The target, a putative TPR domain protein from Acaryochloris marina, posed a problem of mixed chemistry. Its helices carry aliphatic and aromatic side chains among charged ones, so a binder had to cover nonpolar surface without burying an unpaired charge. All structures and outcomes here came from computational prediction, and none was confirmed by experiment.

Target sequence: MRSFLEIALDKAIELDPDYVIAYFRRGTARLNLKEYPKTIADLNKVIELDPEFAAAYVSRGISYTYLMKYSRAFSDYNKAIELNREFAAAYAIRRATYVLIGNLTQGKQDIQTAAQLFKQQNIPEGYEMTINFLKQLEFSR

Starting minibinder, 76 residues: EEEEESSSDDDLKVLLKLVKFFARETNQDSFLDDEFERSLEKMGGKDAEKLREIDEEVSELEKEEEKEEEEEEEKE

The two are predicted to dock like this:
């Protein structure tokens, strides 16, 4: 199923096939629709055009997680953090992924790091969402 | 089984929101504006106008999705 957002981004890519942000936005829209292989294809293009685009690695990692390709998922999360040590969301997502696959002990420091980064960057909604989500995940375990 | 699928869908929505916070930070970054301007410079006037219109359409669609998500959360 294709969204209006995906259709609009197809047109942008036809006009400029090297428009990195259009591929990232289309990959995000496809991920929201759970189209994981198509998401990965778009994010592979983003990374080909800009190998230092940290958010693309995180989004590809999420796609790999839902395809049960966990080793590749964590490799992508780690790469995103290597590229940007202040990427609060990447830490939160790496911890959340450990919890999702049943590993409640790994990545605990990532919660603290993500929370501190969201506070330092003045994104309080990110902090609150991270804490509440991880509590919910750990509770359901 | 239904409980597992529902939890997985809810988890994905939260993960997507976390990525969107970073994407908003990146959209405010001059680097992303530079990429858009470089794309416009590569094309002619009519194609550049088309791309600006598409970028506006994408931005409005993204805002509509955020608004729908907020309204769903408020109903809880």
């Amino acid at each position: 199923m294709r969204s209006f957002l995906e259709i609009a981004l197809d047109k942008a890519i036809e006009l400029d096939p090297d428009y990195v942000i259009a591929y990232f936005r289309r990959g995000t829209a496809r991920l929201n629709l759970k189209e994981y292989p198509k998401t990965i294809a778009d994010l592979n293009k983003v990374i080909e055009l800009d190998p230092e685009f940290a958010a693309a690695y995180v989004s590809r990692g999420i796609s790999y997680t839902y395809l049960m390709k966990y080793s590749r998922a964590f490799s992508d999360y780690n790469k995103a953090i290597e590229l940007n040590r202040e990427f609060a969301a990447a830490y939160a997502i790496r911890r959340a992924t450990y919890v999702l696959i049943g590993n409640l002990t790994q990545g605990k420091q990532d919660i603290q790091t993500a929370a501190q980064l969201f506070k330092q960057q003045n994104i309080p909604e990110g902090y609150e969402m991270t804490i509440n989500f991880l509590k919910q995940l750990e509770f359901s375990r | 089984e239904e409980e597992e699928e529902s939890s997985s869908d809810d988890d994905l929505k939260v993960l997507l929101k976390l990525v969107k916070f970073f994407a908003r930070e990146t959209n405010q970054d001059s680097f992303l504006d530079d990429e858009f301007e470089r794309s416009l410079e590569k094309m002619g006037g009519k194609d550049a106008e088309k791309l600006r219109e598409i970028d506006e359409e994408v931005s409005e669609l993204e805002k509509e999705e955020e608004k729908e998500e907020e309204e769903e959360e408020e109903k809880e």

Replacements were made in the binder, and each mutant was compared with the parent, the best design at that point.

## Mutant 1

Lys42Tyr + Asp47Tyr replaced charges in binder helices 2 and 3. The starting design had no reliable pose, so neither had known partners. In silico, the pair lowered affinity. The mutant's placement was also uncertain, leaving the loss unexplained, and the parent stayed.

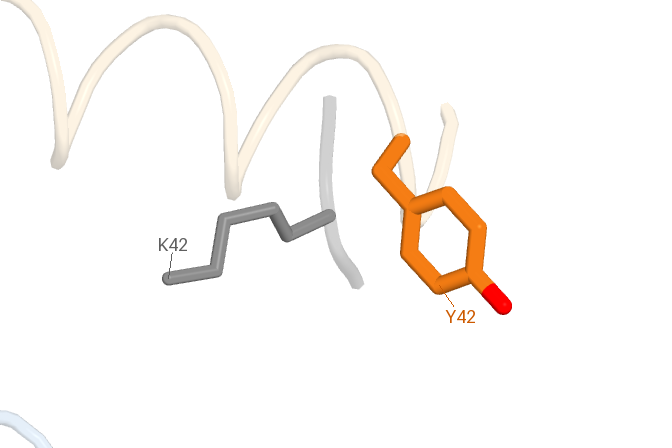
Lys42Tyr, with no target residue near enough to draw; close-ups show old side chains in gray, new ones in orange and target residues in blue. Each close-up shows one of several predicted models, with close polar atoms joined by dashes; a bond that most other predictions lack is treated as absent in the text.

## Mutant 2

Val14Glu + Phe36Leu + Val58Asn changed one residue in each helix, again without known contacts. The modelled interaction lost strength against the parent. No dependable pose emerged to explain why, and the mutant was dropped.

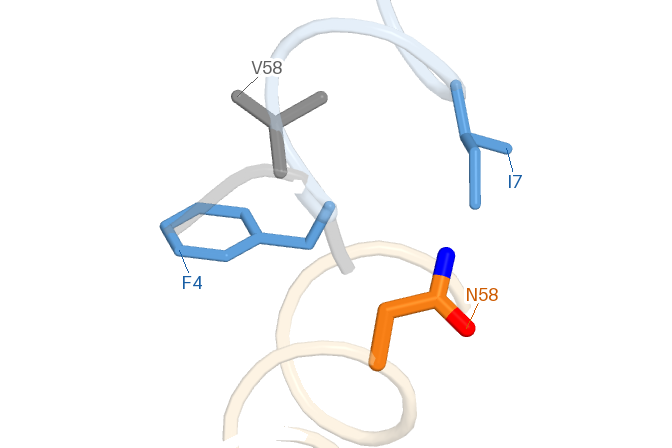
Val58Asn with target Phe4 and Ile7, the old binder overlaid on the new pose.

## Mutant 3

Ser39Thr + Met43Leu altered two helix 2 residues with no assignable partners. Incorporating them was predicted to boost affinity greatly. A credible pose appeared, with Thr39 against target Asp16 and Tyr19, and Leu43 grazing target Leu15 and Asp16. The branched side chains may have helped seat the helix, though their contributions could not be separated. This became the parent.

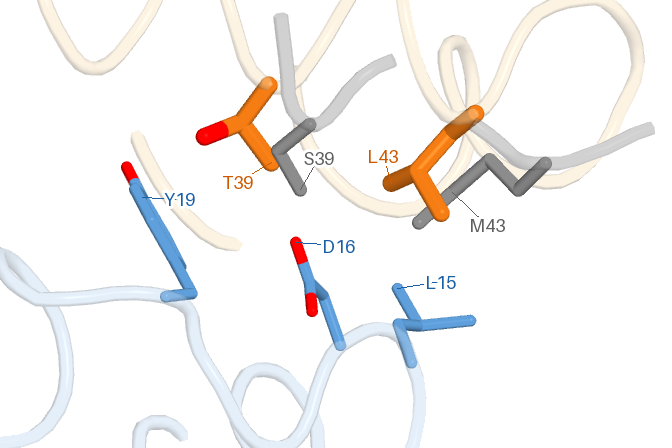
Ser39Thr + Met43Leu beside target Leu15, Asp16 and Tyr19.

## Mutant 4

Lys50Met + Leu51Ile + Asp55Ser lay in helix 3. Lys50 had touched target Leu15, Leu51 had rested on target Ala12, Leu15 and Tyr19, and Asp55 had formed a salt bridge with target Arg25. Predicted affinity was sharply reduced. The pose became unreliable, perhaps because a charge pair and a fitted leucine went together. The parent was kept.

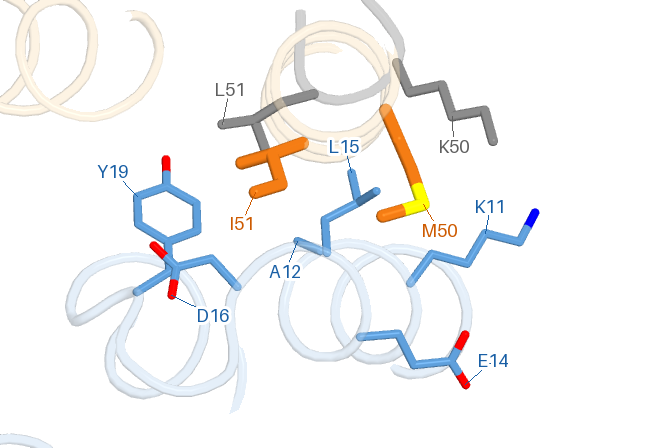
Leu51Ile and Lys50Met overlaid on the parent's pose, with target Lys11, Ala12, Glu14, Leu15, Asp16 and Tyr19.

## Mutant 5

Ala23Gln lengthened a helix 1 residue that had only brushed target Thr28. Against the parent, it was computed to be far stronger. Gln23 packed against Thr28 and hydrogen-bonded to target Asn32, probably because its amide reached a partner that alanine could not. Binder Phe31 also gained target Ile21, while binder Ser59 lost its hydrogen bond to target Arg25. Gln23 was carried forward.

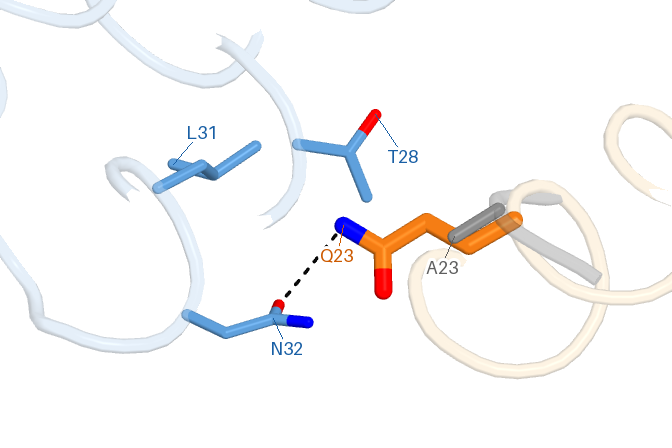
Ala23Gln with target Thr28, Leu31 and Asn32.

## Mutant 6

Leu12His + Leu51Glu + Glu57Leu replaced residues touching, respectively, target Leu100, the Ala12/Leu15/Tyr19 patch and Ala8. The predicted verdict was severe impairment. His12 kept Leu100, but Glu51 and Leu57 found no stable partners. The pose shifted, and binder Leu16 and Phe31 lost packing. A carboxylate facing a largely nonpolar patch was a plausible cause, though not isolated. The parent stood.

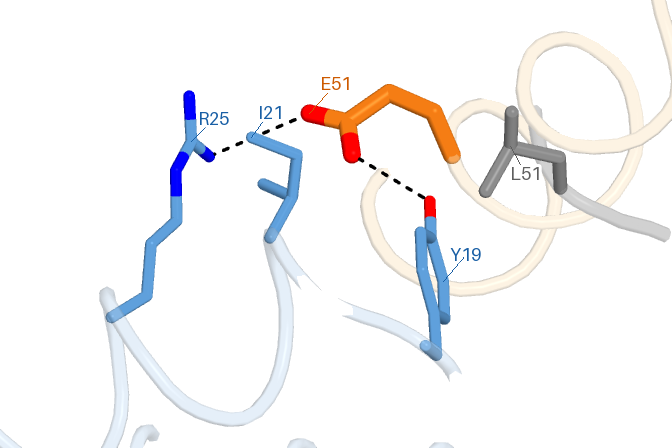
Leu51Glu with target Tyr19, Ile21 and Arg25, the old binder overlaid on the new pose.

## Mutant 7

Thr26Val + Phe31Lys + Glu62Ile came next. Thr26 had touched target Phe24, Phe31 had covered target Ile21 and Phe53, and Glu62 had met target Leu5 while pairing with Arg25. In silico, the set raised affinity. Val26 added target Ala55, Lys31 kept Phe53 and formed a salt bridge with target Asp50, and Ile62 lay against Leu5 and Arg25. Target Ala8 switched from binder Glu57 to Ile54. Extra nonpolar packing and the new charge pair presumably outweighed the lost one. All three entered the parent.

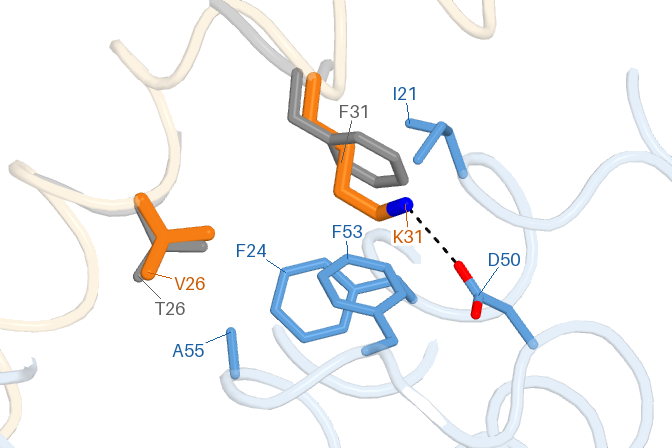
Phe31Lys and Thr26Val with target Ile21, Phe24, Asp50, Phe53 and Ala55.

## Mutant 8

Leu32Ile changed the branching of a helix 2 residue resting on target Ile21. The modelled interaction kept roughly the parent's strength. Ile32 made the same contact, suggesting that either isomer fitted. Leu32 was retained.

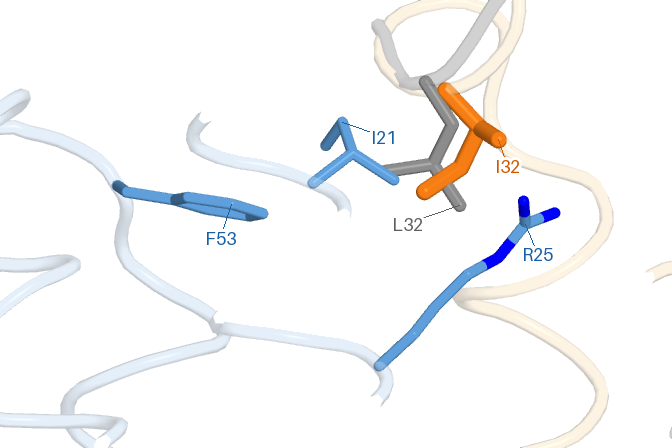
Leu32Ile with target Ile21, Arg25 and Phe53.

## Mutant 9

Glu35Gln + Ile54Tyr involved helices 2 and 3, where Glu35 had touched target Ile21 and Ile54 had covered target Ala8, Lys11 and Ala12. The pair was predicted to reduce affinity greatly. Gln35 added target Val20 and a hydrogen bond to Asp50, but binder Lys31 lost Asp50 and Phe53. Tyr54 left both alanines, touching target Lys11 and Leu15. Competition for Asp50 or an oversized ring could have been responsible. Neither replacement was kept.

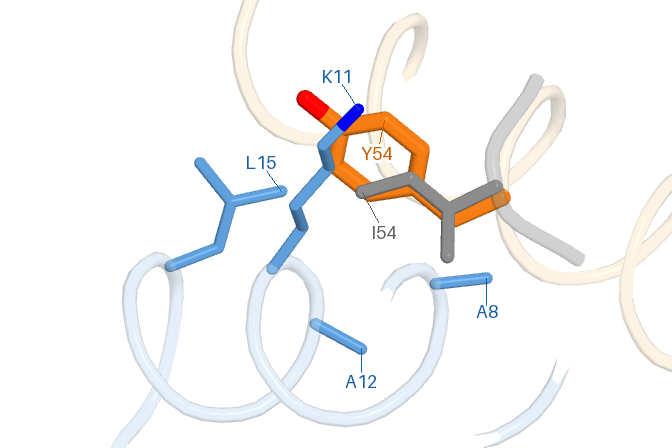
Ile54Tyr with target Ala8, Lys11, Ala12 and Leu15.

## Mutant 10

Val19Ile enlarged a helix 1 residue in contact with target Ile62. Computed affinity was essentially unchanged. Ile19 reached target Tyr66 while binder Leu16 lost it, apparently an even trade. Val19 stayed.

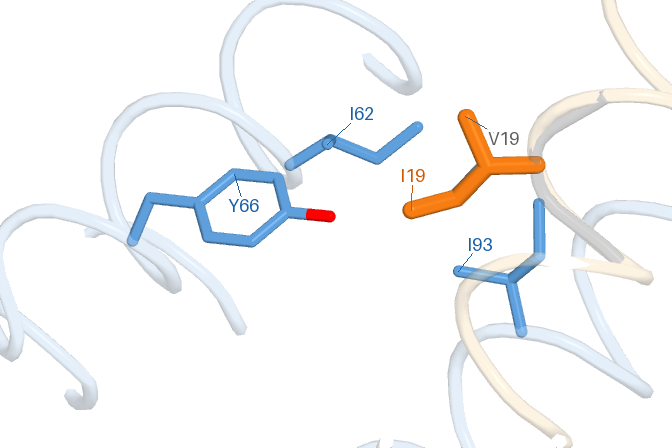
Val19Ile with target Ile62, Tyr66 and Ile93.

## Mutant 11

Glu25Phe + Leu43Trp put aromatic rings where Glu25 had skimmed target Ile123 and Leu43 had packed against target Leu15. The mutant was predicted to be much weaker than the parent. Phe25 settled on Ile123, and Trp43 hydrogen-bonded to target Asp16 but left Leu15. Binder Lys20, Lys42 and Asp47 lost contacts with target Asn32, Asp16 and Leu15, respectively. The indole may have crowded its neighbours. The mutant was discarded.

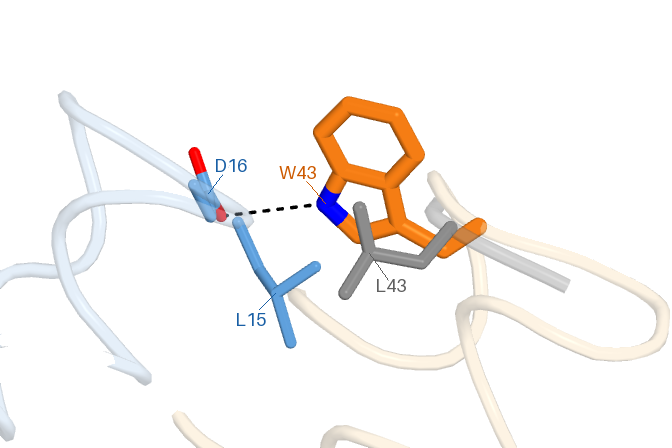
Leu43Trp with target Leu15 and Asp16.

## Mutant 12

Leu12Met + Glu25Asp + Leu43Trp altered residues near target Leu100, Ile123 and Leu15, respectively. The computed verdict was a large impairment. Met12 kept Leu100, Asp25 had no lasting contact, and Trp43 touched Leu15 and hydrogen-bonded to Asp16. Despite added packing by binder Leu32 and Phe36, Lys42 and Asp47 again lost contacts. The repetition implicated tryptophan, although it was never tested alone. The parent remained.

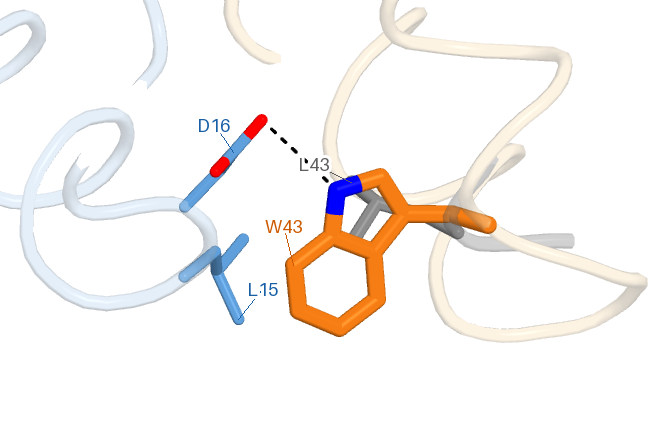
Leu43Trp in this mutant, beside target Leu15 and Asp16.

## Mutant 13

Lys42Met removed the charge from a residue that had packed against target Asp16 and formed a salt bridge with it. In silico, this lowered affinity steeply. Met42 held no consistent contact, and a new backbone hydrogen bond between binder Asp10 and target Gln136 did not compensate. Methionine has similar reach, so the positive charge probably mattered. Lys42 was kept.

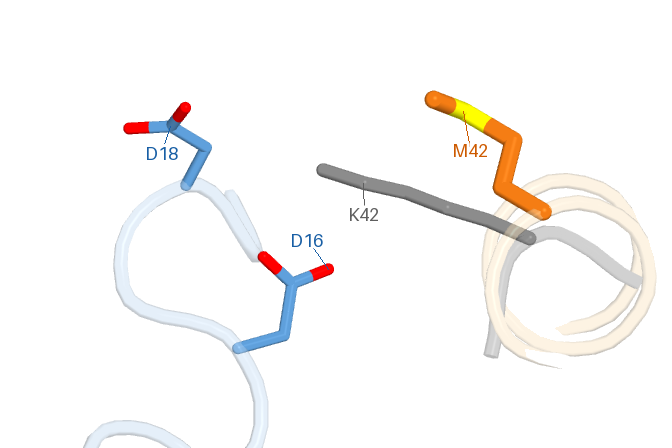
Lys42Met with target Asp16 and Asp18.

## Mutant 14

Glu25Gln neutralized a helix 1 residue that only just reached target Ile123. The predicted interaction stayed about as strong as the parent's. Gln25 made the same marginal contact, so this charge seemed to matter little. The parent was unchanged.

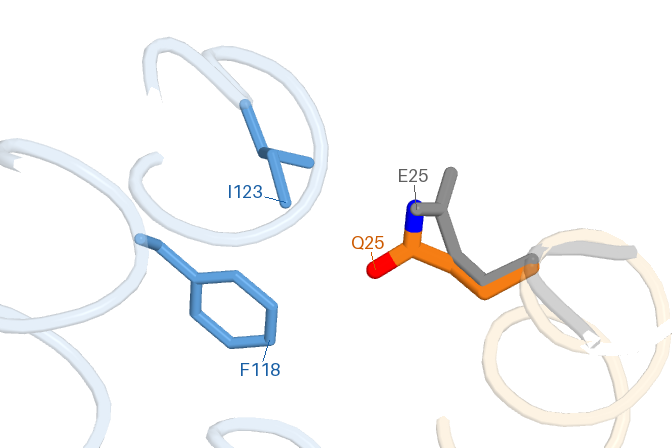
Glu25Gln with target Phe118 and Ile123.

## Mutant 15

Gln23Trp replaced the residue that touched target Thr28 and hydrogen-bonded to Asn32. Incorporating it was expected to reduce affinity. Trp23 lay against target Thr28 and Leu31, but neither it nor binder Lys20 bonded to Asn32. Extra nonpolar contact apparently could not repay the polar loss, and Gln23 stayed.

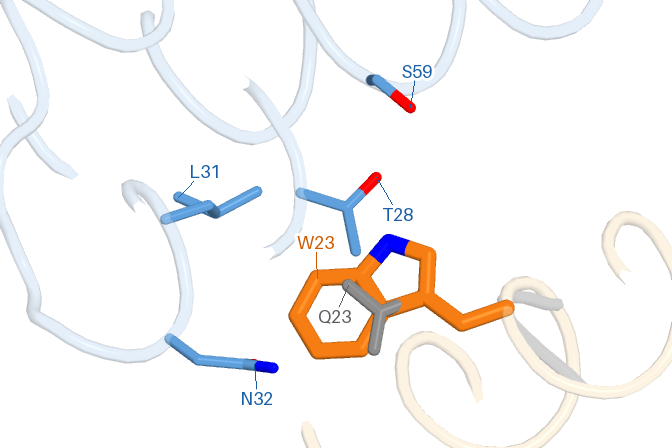
Gln23Trp with target Thr28, Leu31, Asn32 and Ser59.

## Mutant 16

Leu51Thr shortened the residue spanning target Ala12, Leu15 and Tyr19. Modelled affinity was greatly reduced. Thr51 kept only Tyr19, and binder Leu43 and Asp47 also lost Leu15, although Lys42 gained a salt bridge with target Asp18. The patch probably needed leucine's shape and nonpolar reach, consistent with the earlier isoleucine and glutamate mutants. Leu51 was retained.

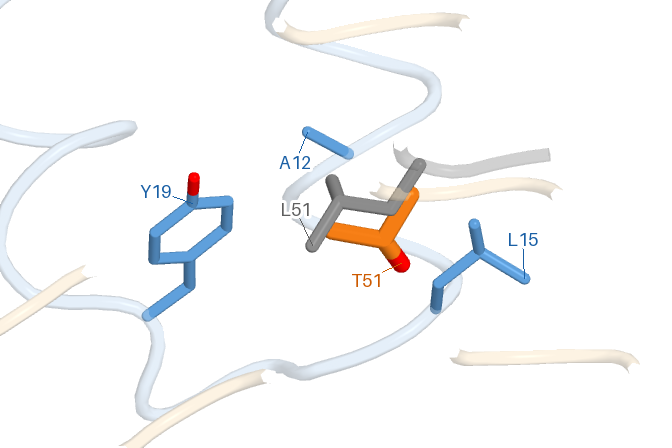
Leu51Thr with target Ala12, Leu15 and Tyr19.

## Mutant 17

Ser7Gly + Glu25Pro changed helix 1, where Ser7 had hydrogen-bonded to target Arg141 and Glu25 had grazed target Ile123. Against the parent, the prediction was far weaker binding. Neither new residue held a contact, and binder Asp11, Leu16 and Lys20 lost target Val99, Tyr66 and Asn32, respectively. Glycine and proline both tend to destabilize helices, which may have compounded the lost hydrogen bond. The parent was kept.

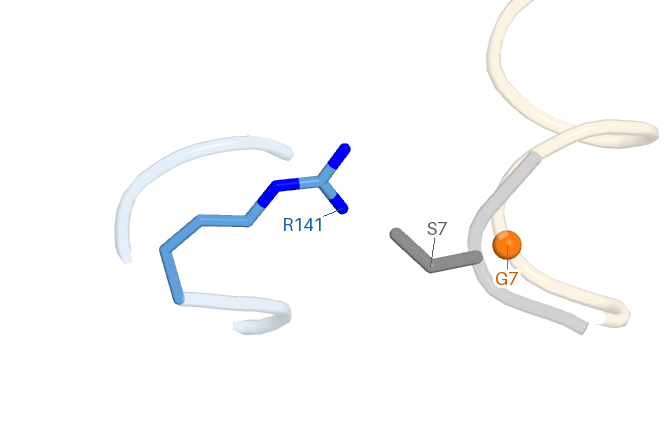
Ser7Gly with target Arg141.

## The final design

Mutant 7 was the best overall, carrying Ala23Gln + Thr26Val + Phe31Lys + Ser39Thr + Met43Leu + Glu62Ile. It had a confidently modelled interface and far stronger predicted binding than the start.

Final sequence: EEEEESSSDDDLKVLLKLVKFFQREVNQDSKLDDEFERTLEKLGGKDAEKLREIDEEVSELIKEEEKEEEEEEEKE

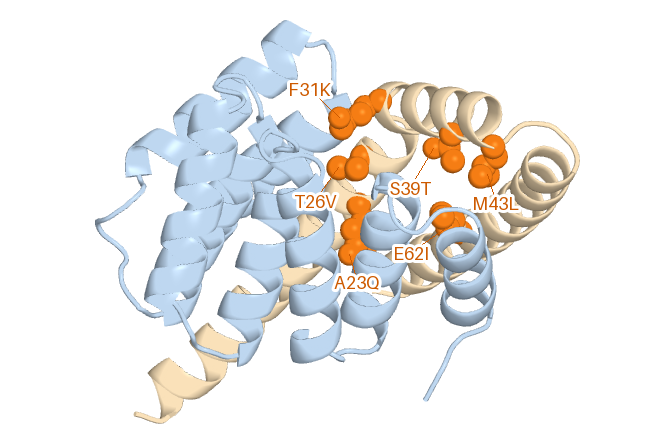
The final complex, with the target pale blue, the binder pale orange and side chains differing from the start as orange spheres.

## What the target wanted

The predictions favored nonpolar packing supported by specific polar pairs. In helix 1, binder Phe22 sat among target Ala55, Val58, Ser59, Ile62, Phe87, Ala89 and Ile93, while binder Leu18 and Phe21 met the region around target Met129. In helix 3, binder Val58, Leu61 and Ile62 covered target Leu5. These contacts were modelled, but their individual importance was untested.

Single replacements gave the firmest guidance on the binder: leucine at 51 for target Ala12, Leu15 and Tyr19, a positive charge at 42 for target Asp16, and an amide at 23 for target Asn32. Binder positions 19 and 32 accepted isoleucine, and 25 accepted glutamine. Grouped replacements supported Thr39 with Leu43, and Val26 with Ile62 and Lys31, the last pairing with target Asp50.

The predictions disfavored shortening Leu51, neutralizing Lys42 and trading Gln23's hydrogen bond for bulk. Less certainly, they argued against large aromatics at 43 or 54 and helix breakers in helix 1. New contacts were often not enough when established ones were lost.